# Nanobody mutations at the surface of P-II

The target is the bacterial nitrogen regulatory protein P-II.

Target sequence: MKEVKAYLKKHKVDAVVFALSKITALTGLSVVEVKGFGRGRGKTAGARIGAFEERLFDAPSIKLEVVCRDELVEEIISTIVAHAHTGLRSDGKIYVSHVENAVRISTGERGEDAV

Starting nanobody, numbered sequentially along the chain: QVQLQESGGGLVQPGGSLRLSCAASGFYFRIANMYWVRQAPEKGLEWVSTIQGILGDTYYKDSVKGRFTVSRDNAKNTLYLQMNSLKPEDAAQYYCAKGGNGIYFGGGPPKDIEYRGQGTQVTVSS

Folding the sequences together gives this model.
């Protein structure tokens, strides 16, 4: 099992979710509004400057999470990229991680049957 | 702070209509699955309707299907329930409810309710 995490610009979230909803093996996803996604060069250690805070970034502000079977990962990634891409900076990022186990609380189902 | 405020309840005759509203604040309304649930005095909490975040699909308990219509205005952060052909068995305290951080493909009763309002009373008199 895998977890796919995507950090998206707010105005792209509708298109991404709509496209993902067409993947019939996918049962759902999680979406959370997040703050503060600025990665200006040279800002990893220092205090932020005011002009940088104002309007320097159209930063991703939506975190999308999907847990899926391994065989769906590439389709999910490709779908997100196709619908979130602008070609500009700060289009977002996708991280993929291994999920060791899952449990459906209502039924006690484990593993891929809990997804 | 998440806040949900229901309004529009009241007393109607059987066959009458009411429109409930729920003003929402303190969260990104557009992405949230929203629910109407109700509670009559001698009954537990009963799911009435779902409207999905983003996708906008709607789902209804069988007993209200065709009579009730859920809708949302994302620009106004407002959830609505249009109730037509009201019956005595529809009399209840109606609550607006917010789901968790999940968007579930497919409808039906809420899998998680994080918040609900204080409710608005619907009374159907003979």
């Amino acid at each position: 099992m895998k977890e796919v995490k995507a950090y998206l610009k707010k105005h792209k979230v509708d298109a991404v979710v709509f496209a993902l909803s067409k993947i019939t093996a996918l049962t759902g996803l999680s979406v959370v509004e997040v703050k503060g996604f600025g990665r200006g060069r040279g800002k990893t250690a220092g205090a932020r400057i005011g002009a940088f805070e104002e309007r320097l970034f159209d930063a991703p502000s939506i975190k999308l999470e999907v847990v899926c079977r391994d065989e769906l990962v590439e389709e999910i990634i490709s779908t997100i990229v196709a619908h979130a891409h602008t070609g500009l900076r700060s289009d977002g990022k996708i991280y993929v991680s291994h999920v060791e186990n899952a449990v459906r609380i209502s039924t006690g189902e484990r593993g891929e049957d809990a997804v | 702070q998440v806040q949900l405020q229901e309004s529009g309840g009241g007393l109607v005759q059987p066959g009458g209509s009411l429109r409930l509203s729920c003003a929402a604040s303190g969260f990104y309304f557009r992405i949230a699955n929203m629910y109407w649930v109700r509670q009559a005095p001698e009954k537990g909490l009963e799911w009435v309707s779902t409207i999905q975040g983003i996708l906008g699909d709607t789902y209804y308990k069988d007993s209200v299907k065709g009579r009730f219509t859920v809708s949302r205005d994302n620009a106004k952060n407002t959830l609505y329930l249009q109730m037509n052909s009201l019956k005595p068995e529809d009399a209840a305290q109606y609550y607006c409810a917010k789901g968790g951080n999940g968007i579930y493909f497919g409808g039906g009763p809420p899998k998680d309710i994080e918040y609900r309002g204080q409710g608005t009373q619907v009374t159907v008199s003979s």

All structures and binding outcomes here are computed, not measured.

## CDR3 and CDR2

Q: What do the nanobody mutations N101A and I103N do together?

A: The variant ranks worse than the starting design, which remains the baseline. In CDR3, N101 and I103 form backbone hydrogen bonds with target V31 and L29, respectively, and between them pack against target L29, V31 and V32. The variant has no reliable pose. Putting polar asparagine on this nonpolar patch may be costly, but neither mutation is tested alone.

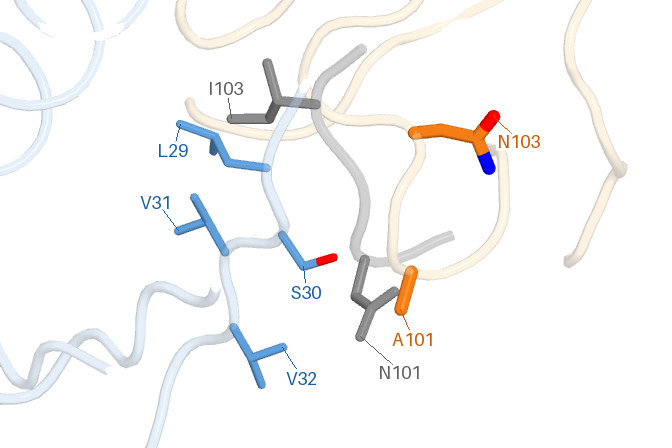
N101A and I103N near target L29, S30, V31 and V32, with old side chains gray, new ones orange and target residues blue. Each close-up shows one of several predicted models, with close polar atoms joined by dashes; the text follows the consensus of the predictions, so the two can differ.

Q: How does L55F fare alongside N101D?

A: Predicted affinity is lower. In the baseline, CDR2 residue L55 rests on the target helix at V17, F18 and S21, while N101 lies along a target strand. The variant cannot be placed with confidence; the larger ring, the new negative charge or both could be responsible.

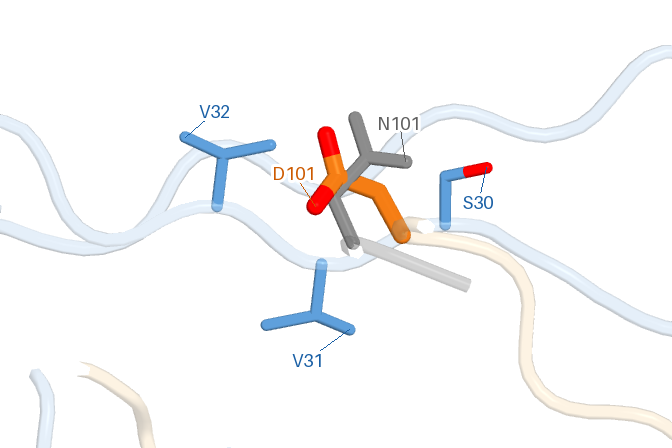
N101D beside target S30, V31 and V32.

Q: What happens with K111I in CDR3?

A: It ranks far better and becomes the baseline. Neither lysine nor isoleucine here touches the target consistently. Elsewhere, binder I54 gains packing against target V31, while binder N101 and I103 lose theirs against target V32 and V31, respectively. These shifts do not explain so large a gain, though an effect on the loop's shape is possible.

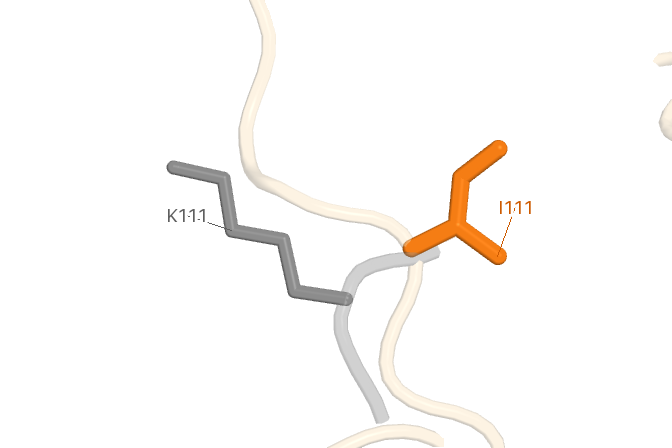
K111I, with no target residue close enough to draw.

## Side chains across the three loops

Q: How does Y28N in CDR1 affect the design?

A: Predicted affinity is far lower. Binder Y28 packs against target K10, E33 and I62, and with asparagine no dependable pose emerges. A short amide probably cannot cover the surface that the tyrosine ring spans.

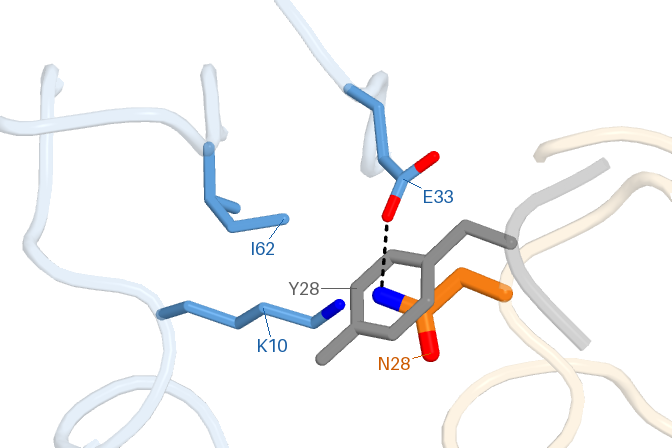
Y28N with target K10, E33 and I62.

Q: And I31R, in the same loop?

A: This variant ranks far worse. Binder I31 sits against target V31 and V32, whereas the arginine variant has no clear placement. A long, charged side chain seems a poor match for these nonpolar valines.

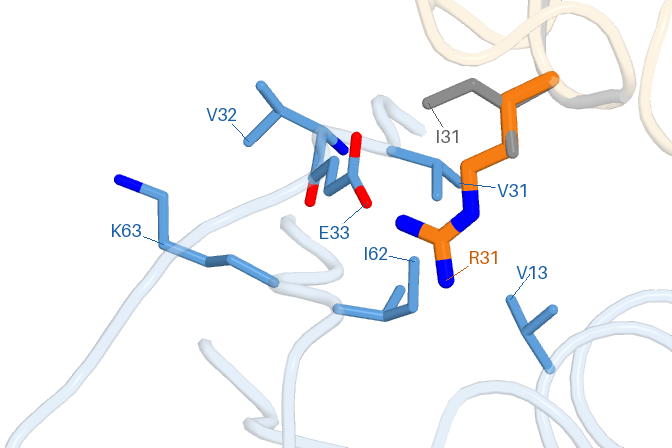
I31R among target V13, V31, V32, E33, I62 and K63.

Q: What does L55F do without N101D?

A: It ranks far worse than the baseline. Leucine fits against target V17, F18 and S21, but phenylalanine leaves the pose uncertain. Both are hydrophobic, so the likely problem is the ring's size or flat shape.

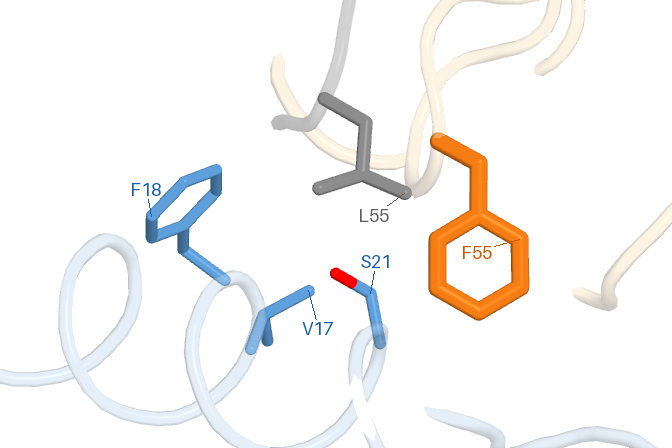
L55F beside target V17, F18 and S21.

Q: What comes of pairing N101F with I103L?

A: The result is a far lower predicted affinity. Both original residues hydrogen-bond to the target strand through their backbones, and I103 in this baseline packs against target V17 and L29. The variant yields no trustworthy pose. Extra bulk at 101 or altered branching at 103 might disturb the backbone pairing.

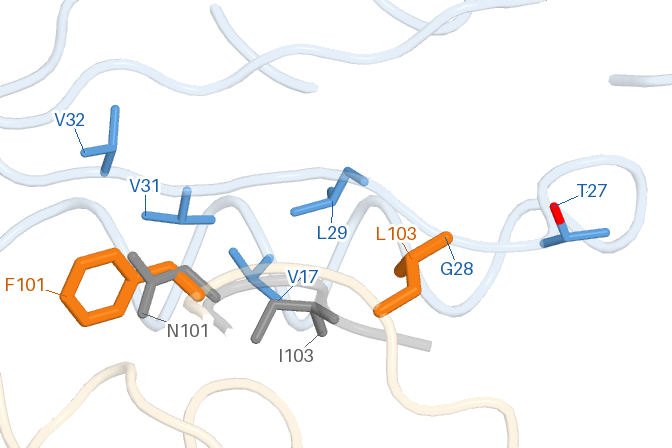
N101F and I103L near target V17, L29, V31 and V32.

Q: How do I54L and Y104I perform together?

A: The pair ranks far worse. Binder I54 nestles against target V13, D14, V17 and V31, while Y104 only grazes target T27 and G28. The variant's position on the target is unresolved. The fuller packing of I54 makes its replacement the likelier cause, although Y104 could matter to the shape of CDR3.

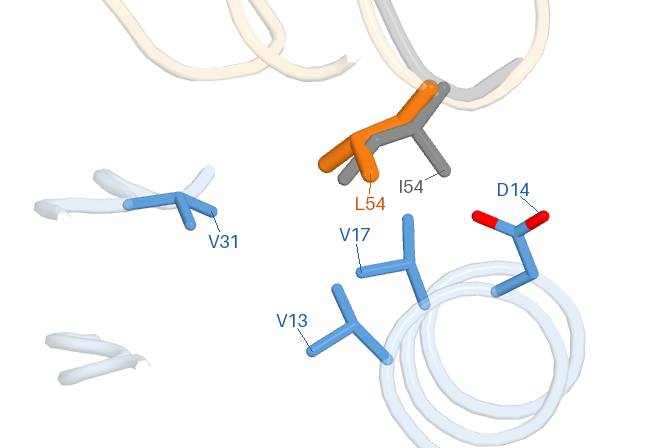
I54L with target V13, D14, V17 and V31.

Q: What if Y28N is combined with F105Y?

A: Predicted affinity is far lower, and no convincing pose is found. In the baseline, Y28 covers target K10, E33 and I62. Binder F105 packs against target L20, S21 and L26 through L29, with a backbone hydrogen bond to target T27. Since Y28N alone already ranks far worse, the effect of the added hydroxyl at 105 remains unknown.

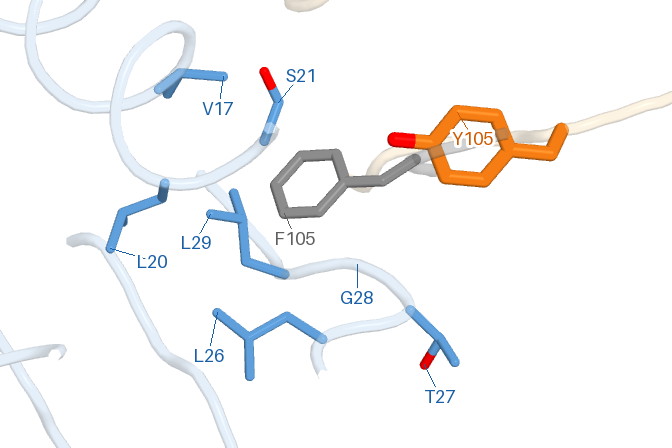
F105Y among target V17, L20, S21 and L26 through L29.

## CDR3 along the target strand

Q: What does G102R do?

A: It ranks better and joins K111I in the baseline. Glycine only brushes target L29 and S30, whereas arginine packs against target G28 and L29. Its long side chain plausibly uses surface that glycine leaves uncovered.

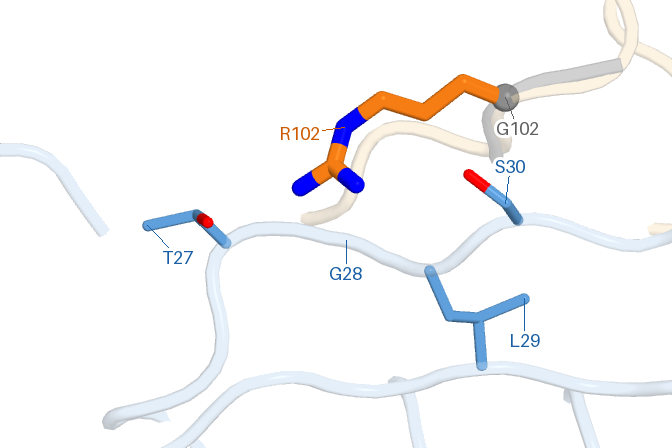
G102R beside target T27, G28, L29 and S30.

Q: How do R102W and I103V compare with that baseline?

A: Together they rank worse. Tryptophan packs against target L29 and S30, where arginine meets G28 and L29. Valine at 103 keeps the backbone bond and packing with target L29 and adds contact with target V17. Losing arginine may be the cost, but the two effects cannot be separated.

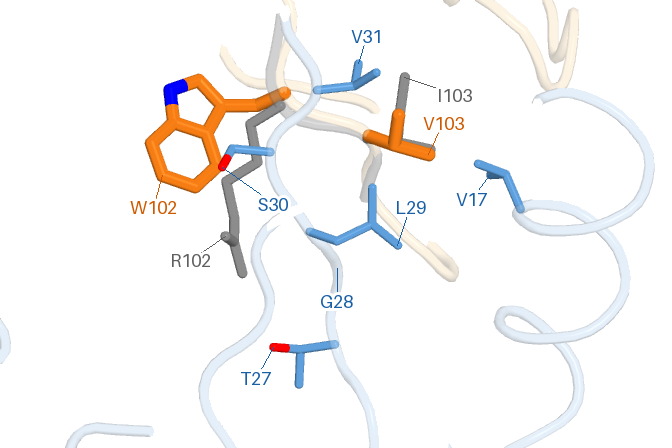
R102W and I103V near target V17 and T27 through V31.

Q: What about R102L alone?

A: Predicted affinity is lower. Arginine's packing against target G28 and L29 gives way to a glancing touch on L29 and S30. A hydrophobic side chain is apparently not enough here.

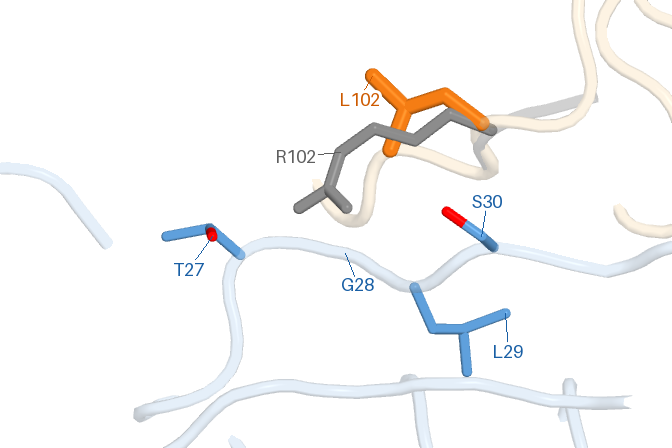
R102L with target T27, G28, L29 and S30.

## CDR2 against the target helix

Q: How does the design respond to L55Y?

A: It ranks far worse. Tyrosine keeps contact with target F18 and hydrogen-bonds to target S21, but loses leucine's packing against target V17. Elsewhere, binder Y28 trades target E33 for V13, and binder I103 gains target V31. Binder I31 and I54 lose target V32 and D14, respectively. As with phenylalanine, a ring seems to fit poorly, and the new hydrogen bond does not make up for it.

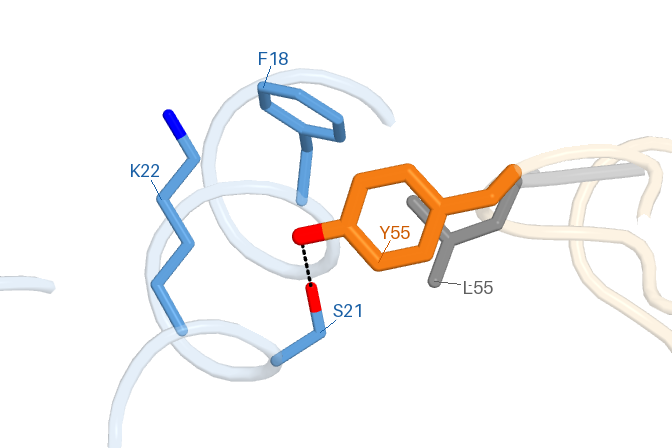
L55Y near target F18, S21 and K22.

Q: What follows from I54M?

A: Predicted affinity ends up far lower. Isoleucine contacts target D14, V17 and V31, while methionine retains only V17. Binder Y28 leaves target E33 and I62, packing instead against V13 and hydrogen-bonding to D14 and the K10 backbone. Binder I31 also loses target V32. Isoleucine's compact, branched shape may help seat the nanobody across helix and strand.

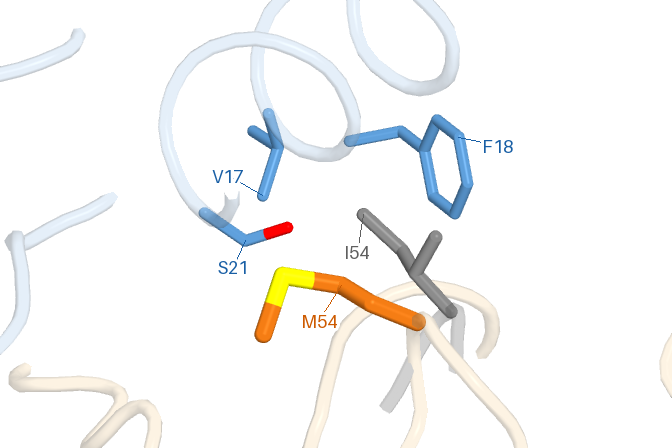
I54M with target V17, F18 and S21.

## In and around the CDR contacts

Q: Where does R102S rank?

A: It ranks worse than the baseline. Serine forms a hydrogen bond with target S30 but gives up arginine's packing against target G28 and L29. Like glycine, leucine and tryptophan, it fails to pack against G28, which suggests that reaching this spot matters.

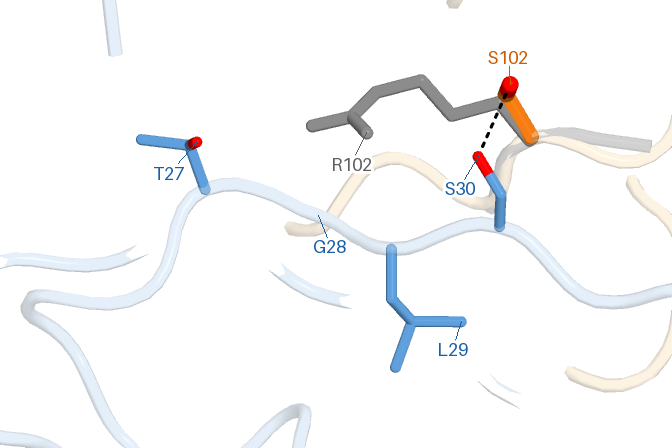
R102S beside target T27, G28, L29 and S30.

Q: What do G56D in CDR2 and G108P in CDR3 do together?

A: Predicted affinity is higher, and both enter the baseline. Neither position makes lasting contact with the target before or after, so their contacts offer no explanation. Replacing flexible glycines may steady the loops, but neither mutation can be credited individually.

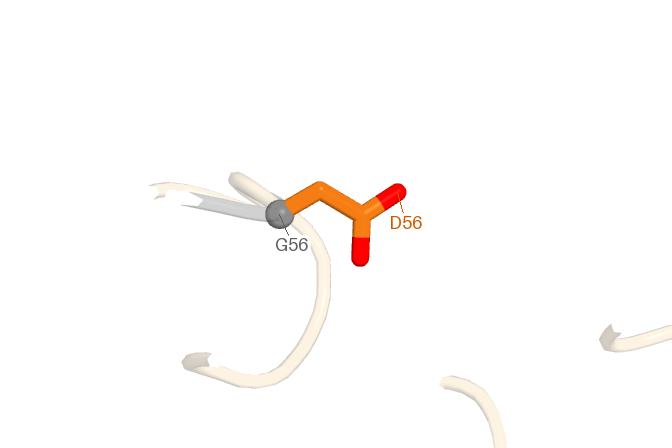
G56D, with no target residue near enough to show.

## The whole interface

The best design carries G56D, G102R, G108P and K111I. It ranks far better than the start, and its interface is predicted with confidence.

Final sequence: QVQLQESGGGLVQPGGSLRLSCAASGFYFRIANMYWVRQAPEKGLEWVSTIQGILDDTYYKDSVKGRFTVSRDNAKNTLYLQMNSLKPEDAAQYYCAKGGNRIYFGGPPPIDIEYRGQGTQVTVSS

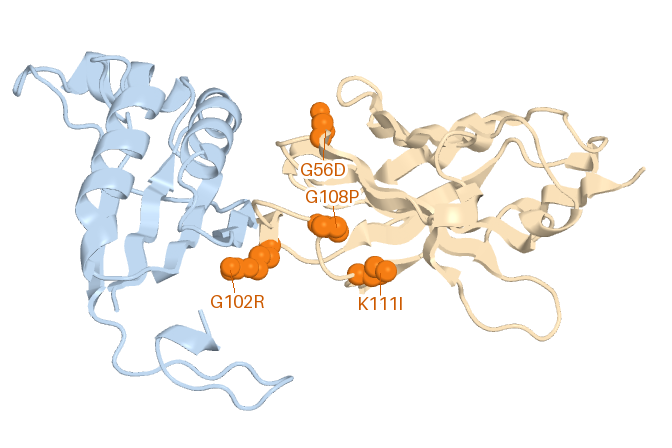
The final complex, with the target pale blue, the nanobody pale orange and the side chains changed by G56D, G102R, G108P and K111I as orange spheres.

In CDR1, the predictions favor aromatic Y28 against target K10, E33 and I62, and nonpolar I31 against target V31 and V32. Binder R30 forms a salt bridge with target D14, though no variant tests it. In CDR2, they favor branched aliphatic side chains, I54 and L55, against the target helix around V17.

In CDR3, the modelled backbones of N101, I103 and F105 hydrogen-bond to target V31, L29 and T27, respectively, with I103 and F105 adding hydrophobic packing. These three change only in paired mutations, so their individual requirements are less certain. Arginine is the preferred residue tried at 102, packing against target G28 and L29 and, in the final model, hydrogen-bonding to target T27. Loop positions without steady target contact are also worth exploring.

The predictions argue against shrinking binder Y28 to asparagine, putting arginine at 31, using methionine at 54, placing aromatic rings at 55, or trading R102 for leucine or serine.